# Substitutions in a minibinder against a Streptomyces PAP2 family protein

The binder covers a largely helical surface of a phosphatase PAP2 family protein from Streptomyces. Patches of leucine, valine and alanine lie among charged side chains, beside a pocket lined with arginine, lysine and histidine.

Target: MKSVMRSAGRRTQQLDTQLLAGVRAGRERRLVVGSARGLSASAEHAAVWLALGLVGAAADRSRRGQWLAGVARVAAAHAASSAVKHVVKRERPSVAGSSPGAAPVGRWSFPSSHATSSAAAVAAYGPLLPPPLRVGLTAVSAGVVWSRLLLGVHYPTDVAAGAALGTAVAMAGSRTRSPHSLQQTSTTTEFMS

Starting binder, 63 residues forming two helices: MSDFDEEGALAVLSAHIRFMTYLRKRAHALADKIEALEAAGKDGSEEYEAAFDELADVMSNFD

Modelled complex:
Amino acid sequence: MKSVMRSAGRRTQQLDTQLLAGVRAGRERRLVVGSARGLSASAEHAAVWLALGLVGAAADRSRRGQWLAGVARVAAAHAASSAVKHVVKRERPSVAGSSPGAAPVGRWSFPSSHATSSAAAVAAYGPLLPPPLRVGLTAVSAGVVWSRLLLGVHYPTDVAAGAALGTAVAMAGSRTRSPHSLQQTSTTTEFMS
Amino acid sequence: MSDFDEEGALAVLSAHIRFMTYLRKRAHALADKIEALEAAGKDGSEEYEAAFDELADVMSNFD
């Protein structure tokens, strides 16, 4: 008697769990399709950071080249994150604890493109900003990173790797040999001929 | 030298914009295809599942 009633309870729990999983799967698919329909150039996450660099280039004309180099580094960092996503193909965390207001945009979790783009922006633009604005930029970037974890759409290692990738790509271009040294060499050669 | 660096940076930005525009247009086309298949009662078909799998891949580029 008790063993039959316990088996019936387990079957009811299993059926409820299966039905809930089906409802959640249907919701997730509709959210992915809805997100695809809602895509615009201004709604793309990386677009905000690219726009910041373009505004910096317009507002700070004496350092326009440095701002535009930063724009290119942010774009390259985003492209690098997309390339790694399609090589690694890590599935996202379970959404069981996710906030209802934030749907995952795509399938691949590693690395976080949000973390990559925002970290690249801090690395590329931070040195060009006065300290209060640099602190503000870093705080916004940290908030973006934290939001990915809070929403349950990324693992901590996705976010950490994304931030490291973005920083590395943004800084790699700044480690090239000084253009002043190459410019002096070119000027000297031109003068002598 | 700064002119050379700026031209290269703008080329990278232009390439990024073109690539993301292509992916966005592809995402819109896949969403249209999925909805058309649903309207035709073909949700769960091989064509539907393949279109959804590709959409999920494309959307990964937008995080």

All structures and outcomes here are computed, and none is measured. Each design makes substitutions in the binder and is compared with the reference, the best design so far, which is initially the starting binder.

## Design 1: D32→K, D53→Q, L55→A

Problem: Binder D32 and D53 form salt bridges with target R37 and R107, while L55 rests against target V32, V33 and A36. What do these substitutions change?

Solution: The calculation is essentially indifferent, and the reference stays. Q53 hydrogen-bonds to R107, but K32 and A55 make no lasting contact. The binder shifts and its first helix gains contacts with target H45, which may offset the losses.

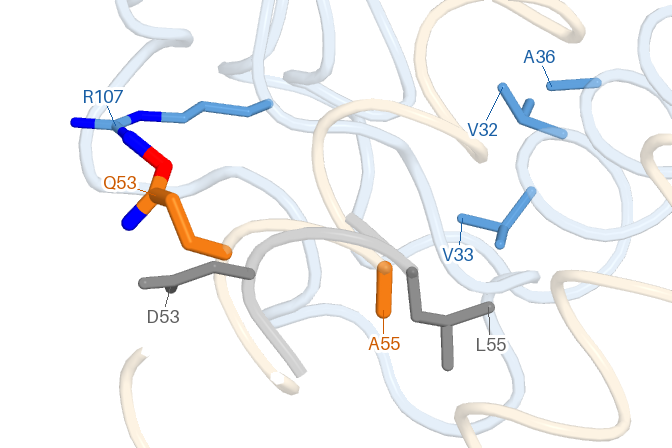
L55→A and D53→Q beside target V32, V33, A36 and R107, with old side chains gray, new ones orange and target residues blue. Each close-up shows one of several predicted models, with close polar atoms joined by dashes; the text goes by what most predictions agree on, which may be fewer bonds.

## Design 2: E6→L, R24→M, F52→S

Problem: Binder E6 pairs with target R64 and touches L68. R24 pairs with target E44 and lies along L39, S40 and A41, while F52 covers target R29 and V32. How do the replacements fare?

Solution: They are predicted to destabilize the complex greatly. No reliable placement emerges, so new contacts are unknown. Removing both charges and an aromatic ring plausibly costs too much.

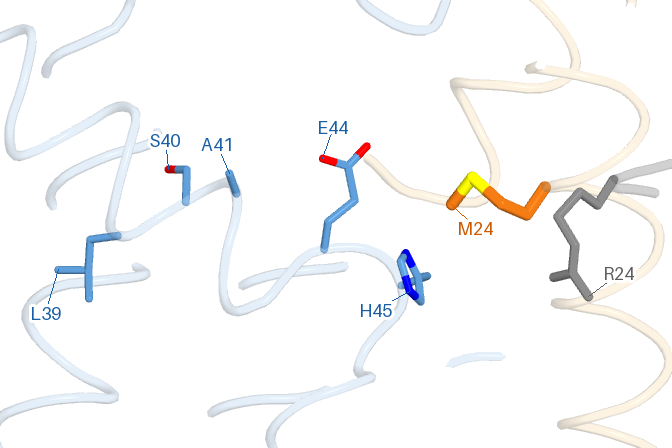
R24→M with target L39, S40, A41, E44 and H45.

## Design 3: E35→D, N61→D, D63→F

Problem: Binder E35 pairs with target R37, and N61 hydrogen-bonds to target H78 and S82. The terminal D63 forms salt bridges with target K85, R92 and R148. Does this combination help?

Solution: It is expected to hurt. D35 pairs with target R30 and R37, and D61 adds a hydrogen bond to target H86. F63 lies against target L39 and V105 without the salt bridges, the likeliest cost, since a neutral ring cannot balance the pocket's positive charge.

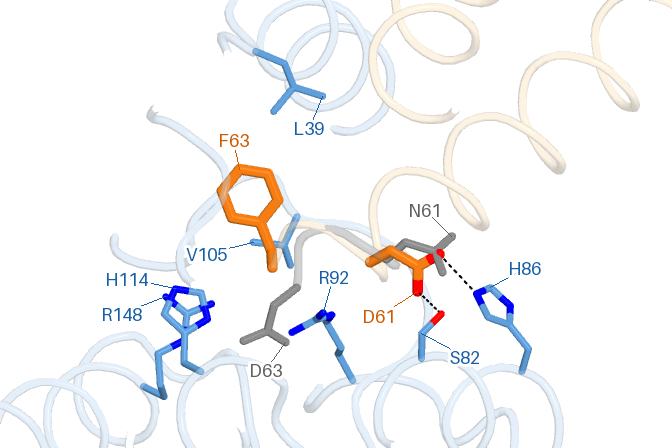
D63→F and N61→D near target L39, S82, H86, R92 and R148.

## Design 4: R24→E, F62→L, D63→N

Problem: Binder R24 pairs with target E44, F62 touches target L39 and E44, and D63 fills the basic pocket. What follows from changing them together?

Solution: A large predicted loss follows. The binder shifts, E24 and L62 contact target H45, and N63 keeps contacts with target S113 and H114 but no salt bridges. Asparagine resembles aspartate in shape, so charge may matter here, although E24 could also be repelled by E44.

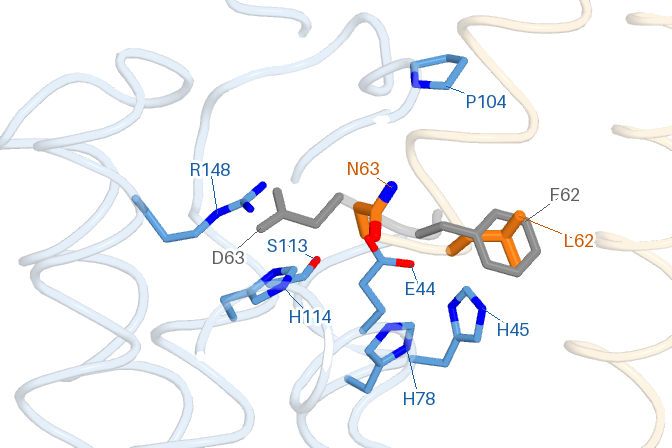
D63→N and F62→L near target E44, H45, H78, S113 and H114.

## Design 5: H28→Q, A31→F, A56→I

Problem: Binder H28 hydrogen-bonds to the target backbone at A36 and L39 and leans on R37. A31 only grazes that helix, and A56 shares a backbone hydrogen bond with target R107. How is this set received?

Solution: It is strongly disfavored by the calculation. Q28 has no stable contact, I56 keeps the backbone bond, and F31 presses against target A36, R37 and S40. The ring may crowd binder R24, which loses its packing, though no single cause is established.

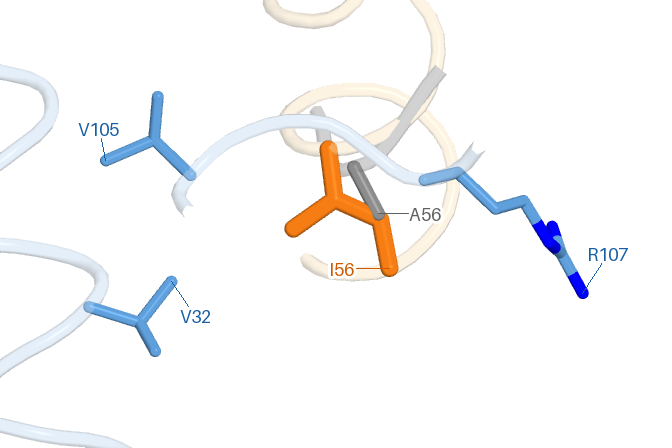
A56→I with target V32, V105 and R107.

## Design 6: I34→V, E49→D, F62→K

Problem: Binder I34 touches target V33, E49 pairs with target R29, and F62 lies against target L39 and E44. What do two shorter side chains and a lysine do?

Solution: They are predicted to weaken binding severely, and no dependable complex appears. Lysine may be the main trouble, replacing a nonpolar ring with positive charge near the basic pocket.

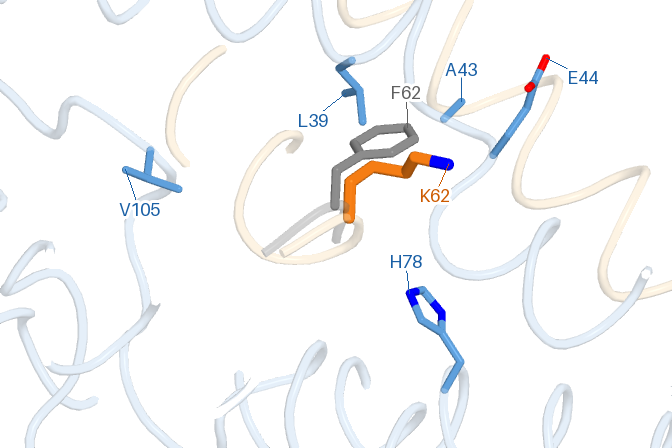
F62→K with target L39, A43, E44, H78 and V105.

## Design 7: A9→W, R24→H, M59→F

Problem: Binder A9 sits against target L68, R24 pairs with target E44, and M59 nestles among target S35, A36, L39 and V105. How do rings fare here?

Solution: The predicted loss is large, and the binder's position is uncertain. Bulky rings may not fit at 9 and 59, and the shorter, mostly neutral histidine probably cannot replace arginine's salt bridge.

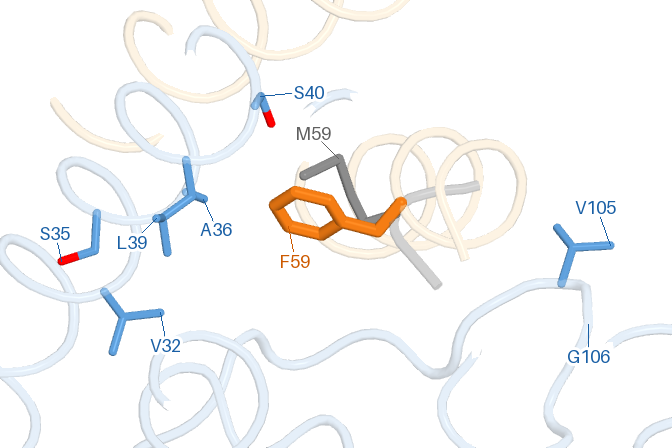
M59→F among target V32, S35, A36, L39 and V105.

## Design 8: A27→D, H28→D, D53→E

Problem: Binder A27 brushes target A36 and L39, H28 bonds to their backbone, and D53 pairs with target R107. What is the effect of these acidic replacements?

Solution: They are expected to hurt badly, leaving no trustworthy arrangement. E53 preserves its charge, so suspicion falls on the aspartates, which would be costly to bury against nonpolar side chains and backbone carbonyls.

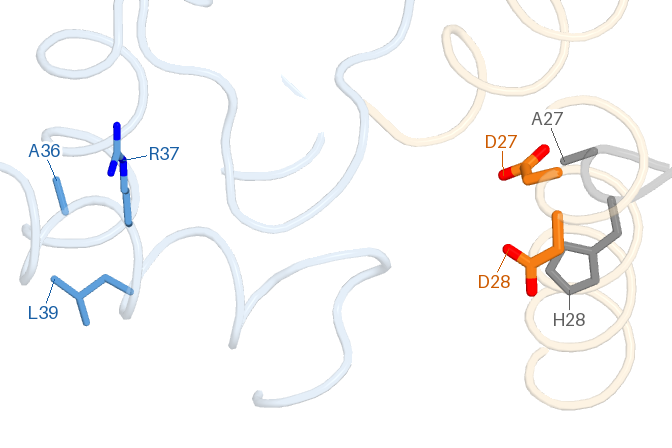
H28→D and A27→D beside target A36, R37 and L39.

## Design 9: L13→A, F62→E, D63→Q

Problem: Binder L13 fits against target L50, L54 and V71, F62 touches target L39 and E44, and D63 engages the basic pocket. What happens with a smaller residue at 13 and the acid moved to 62?

Solution: The complex is predicted to be far less stable, with no convincing placement. Alanine probably leaves a hydrophobic gap, E62 may repel E44, and Q63 lacks a side-chain charge.

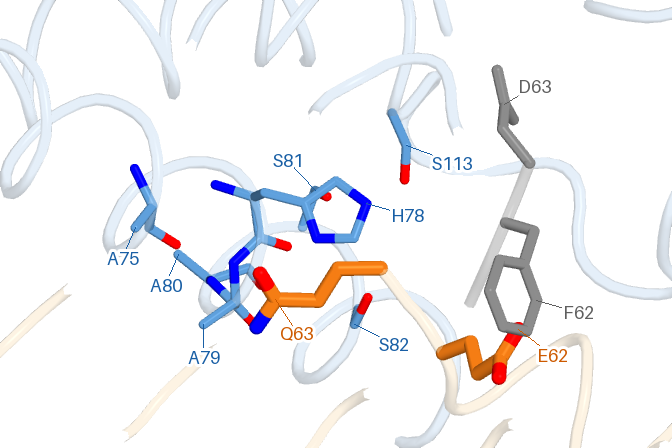
D63→Q and F62→E, overlaid on the reference pose, near target H78, A79, S82 and S113.

## Design 10: E6→M, R24→E, D53→F

Problem: Binder E6, R24 and D53 form salt bridges with target R64, E44 and R107, respectively. How does this set compare?

Solution: The calculation heavily disfavors it and cannot place the binder reliably. Design 1 tolerates glutamine at 53, so the lost charge pairs at 6 and 24 are stronger suspects, though the ring could contribute.

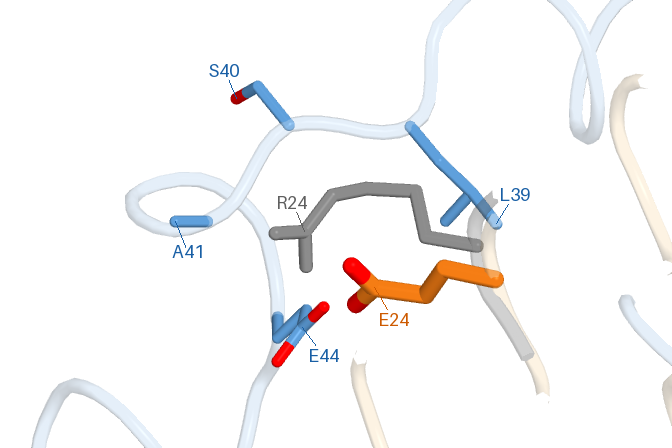
R24→E, overlaid on the reference pose, with target L39, S40, A41 and E44.

## Design 11: L13→Q, R24→S, F62→L

Problem: Binder L13 occupies the patch around target L50, R24 reaches target E44, and F62 covers target L39. Do these substitutions help or hurt?

Solution: They bring a steep predicted loss and an unresolved binding position. Glutamine is polar for that greasy patch, serine is probably too short to reach E44, and leucine offers less surface than phenylalanine.

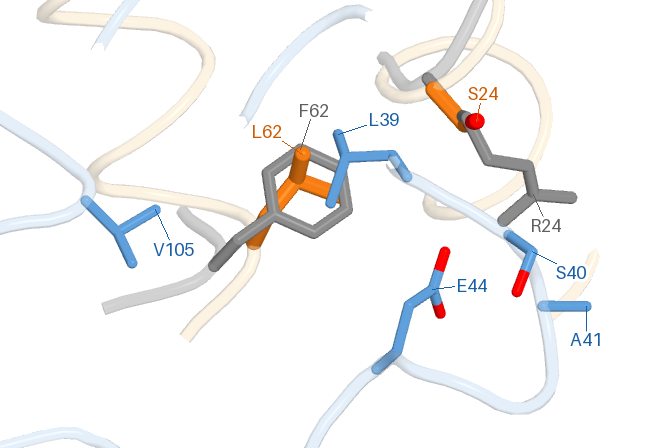
R24→S and F62→L, overlaid on the reference pose, with target L39, S40, E44 and V105.

## Design 12: E6→Q, F52→W, D57→P

Problem: Binder E6 pairs with target R64, F52 covers target R29 and V32, and D57 hydrogen-bonds to target H86 and W108. What is the result?

Solution: Binding is predicted to weaken sharply, with no credible complex. Proline lacks a backbone amide hydrogen and may distort the second helix, though the lost charge and larger ring could also matter.

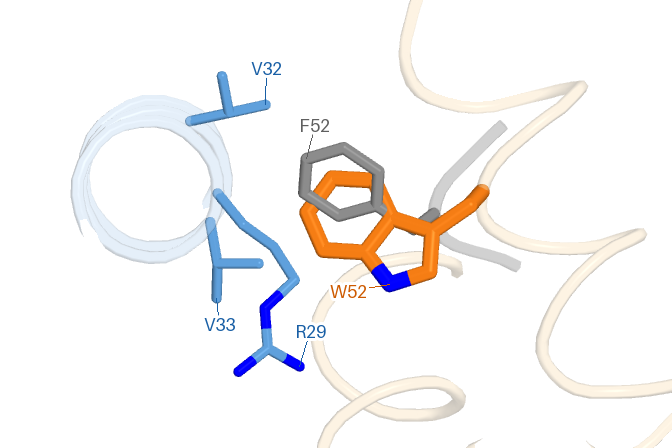
F52→W with target R29, V32 and V33.

## Design 13: E6→D, M20→F, D32→N

Problem: Binder E6 and D32 pair with target R64 and R37, and M20 touches target E44 and H78. Where do these replacements lead?

Solution: They are predicted to stabilize the complex, and this design becomes the reference. D6 retains its salt bridge, N32 hydrogen-bonds to R37, and F20 lies against target H78 and A79. Binder H16 also gains a hydrogen bond to H78. Better packing around that histidine may explain the gain, but no substitution is tested alone.

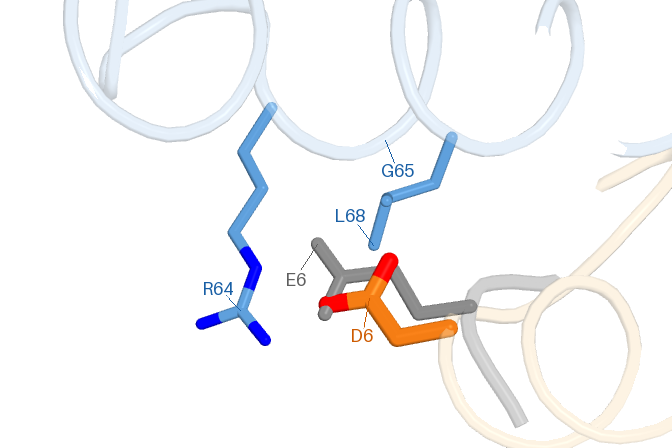
E6→D with target R64, G65 and L68.

## Design 14: F20→L, A27→G, E49→V

Problem: In the new reference, binder F20 touches target H78 and A79, A27 skims target A36 and L39, and E49 pairs with target R29. How do smaller residues fare?

Solution: They give a large predicted loss, so design 13 remains the reference. The binder shifts, L20 retains only H78, and G27 and V49 have no persistent contacts. Reduced packing, the missing salt bridge and glycine's tendency to loosen helices may all contribute.

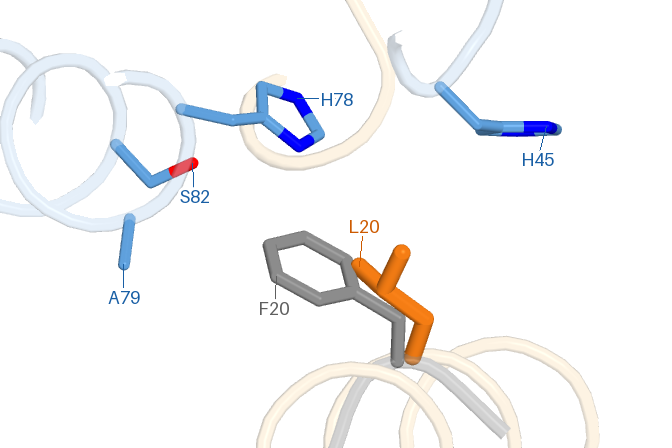
F20→L with target H45, H78, A79 and S82.

## Design 15: D3→N, H28→M, I34→M

Problem: Binder D3 just reaches target R73, G173 and S174. H28 bonds to the target backbone and leans on R37, while I34 touches target V33. What do an amide and two methionines do?

Solution: The calculation favors them, and all three are carried forward. N3 hydrogen-bonds to target T176, M28 lies against R37, and M34 keeps V33. The new bond and flexible nonpolar packing may outweigh the loss of H28's backbone bonds, which appear dispensable. Individual contributions remain unknown.

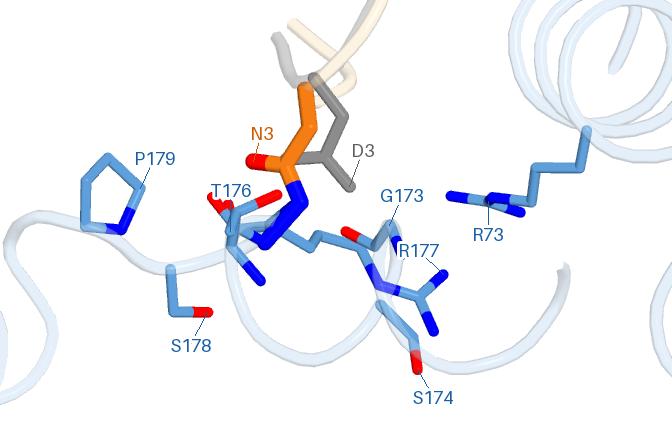
D3→N with target R73, G173, S174 and T176.

## What the target wants from a binder

Design 15 is the best overall, with a confidently predicted interface. It carries D3→N, E6→D, M20→F, H28→M, D32→N and I34→M.

Final binder: MSNFDDEGALAVLSAHIRFFTYLRKRAMALANKMEALEAAGKDGSEEYEAAFDELADVMSNFD

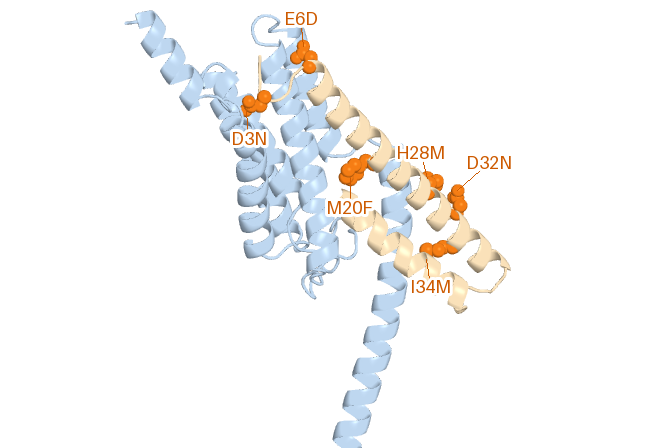
The final complex, with the target pale blue, the binder pale orange and side chains that differ from the start as orange spheres.

Because substitutions come in groups, preferences at individual positions are inferences. The predictions favor complementary charges: binder D63 in the pocket of target K85, R92 and R148, binder R24 opposite target E44, and acids at binder 6 and 49 facing target R64 and R29. Neutral amides are tolerated at binder 32 and 53.

They also favor fitted nonpolar contacts: binder L13 against target L50, L54 and V71, binder F20 against target H78, binder F52 over target V32, and binder M59 and F62 around target L39. Methionines at binder 28 and 34 and asparagine at 3 belong to the preferred combination.

The calculations disfavor designs that replace binder R24, F62 or D63, shrink L13 or make it polar, add bulky rings at 9, 31 or 59, place acids at 27 and 28, or put proline in the second helix.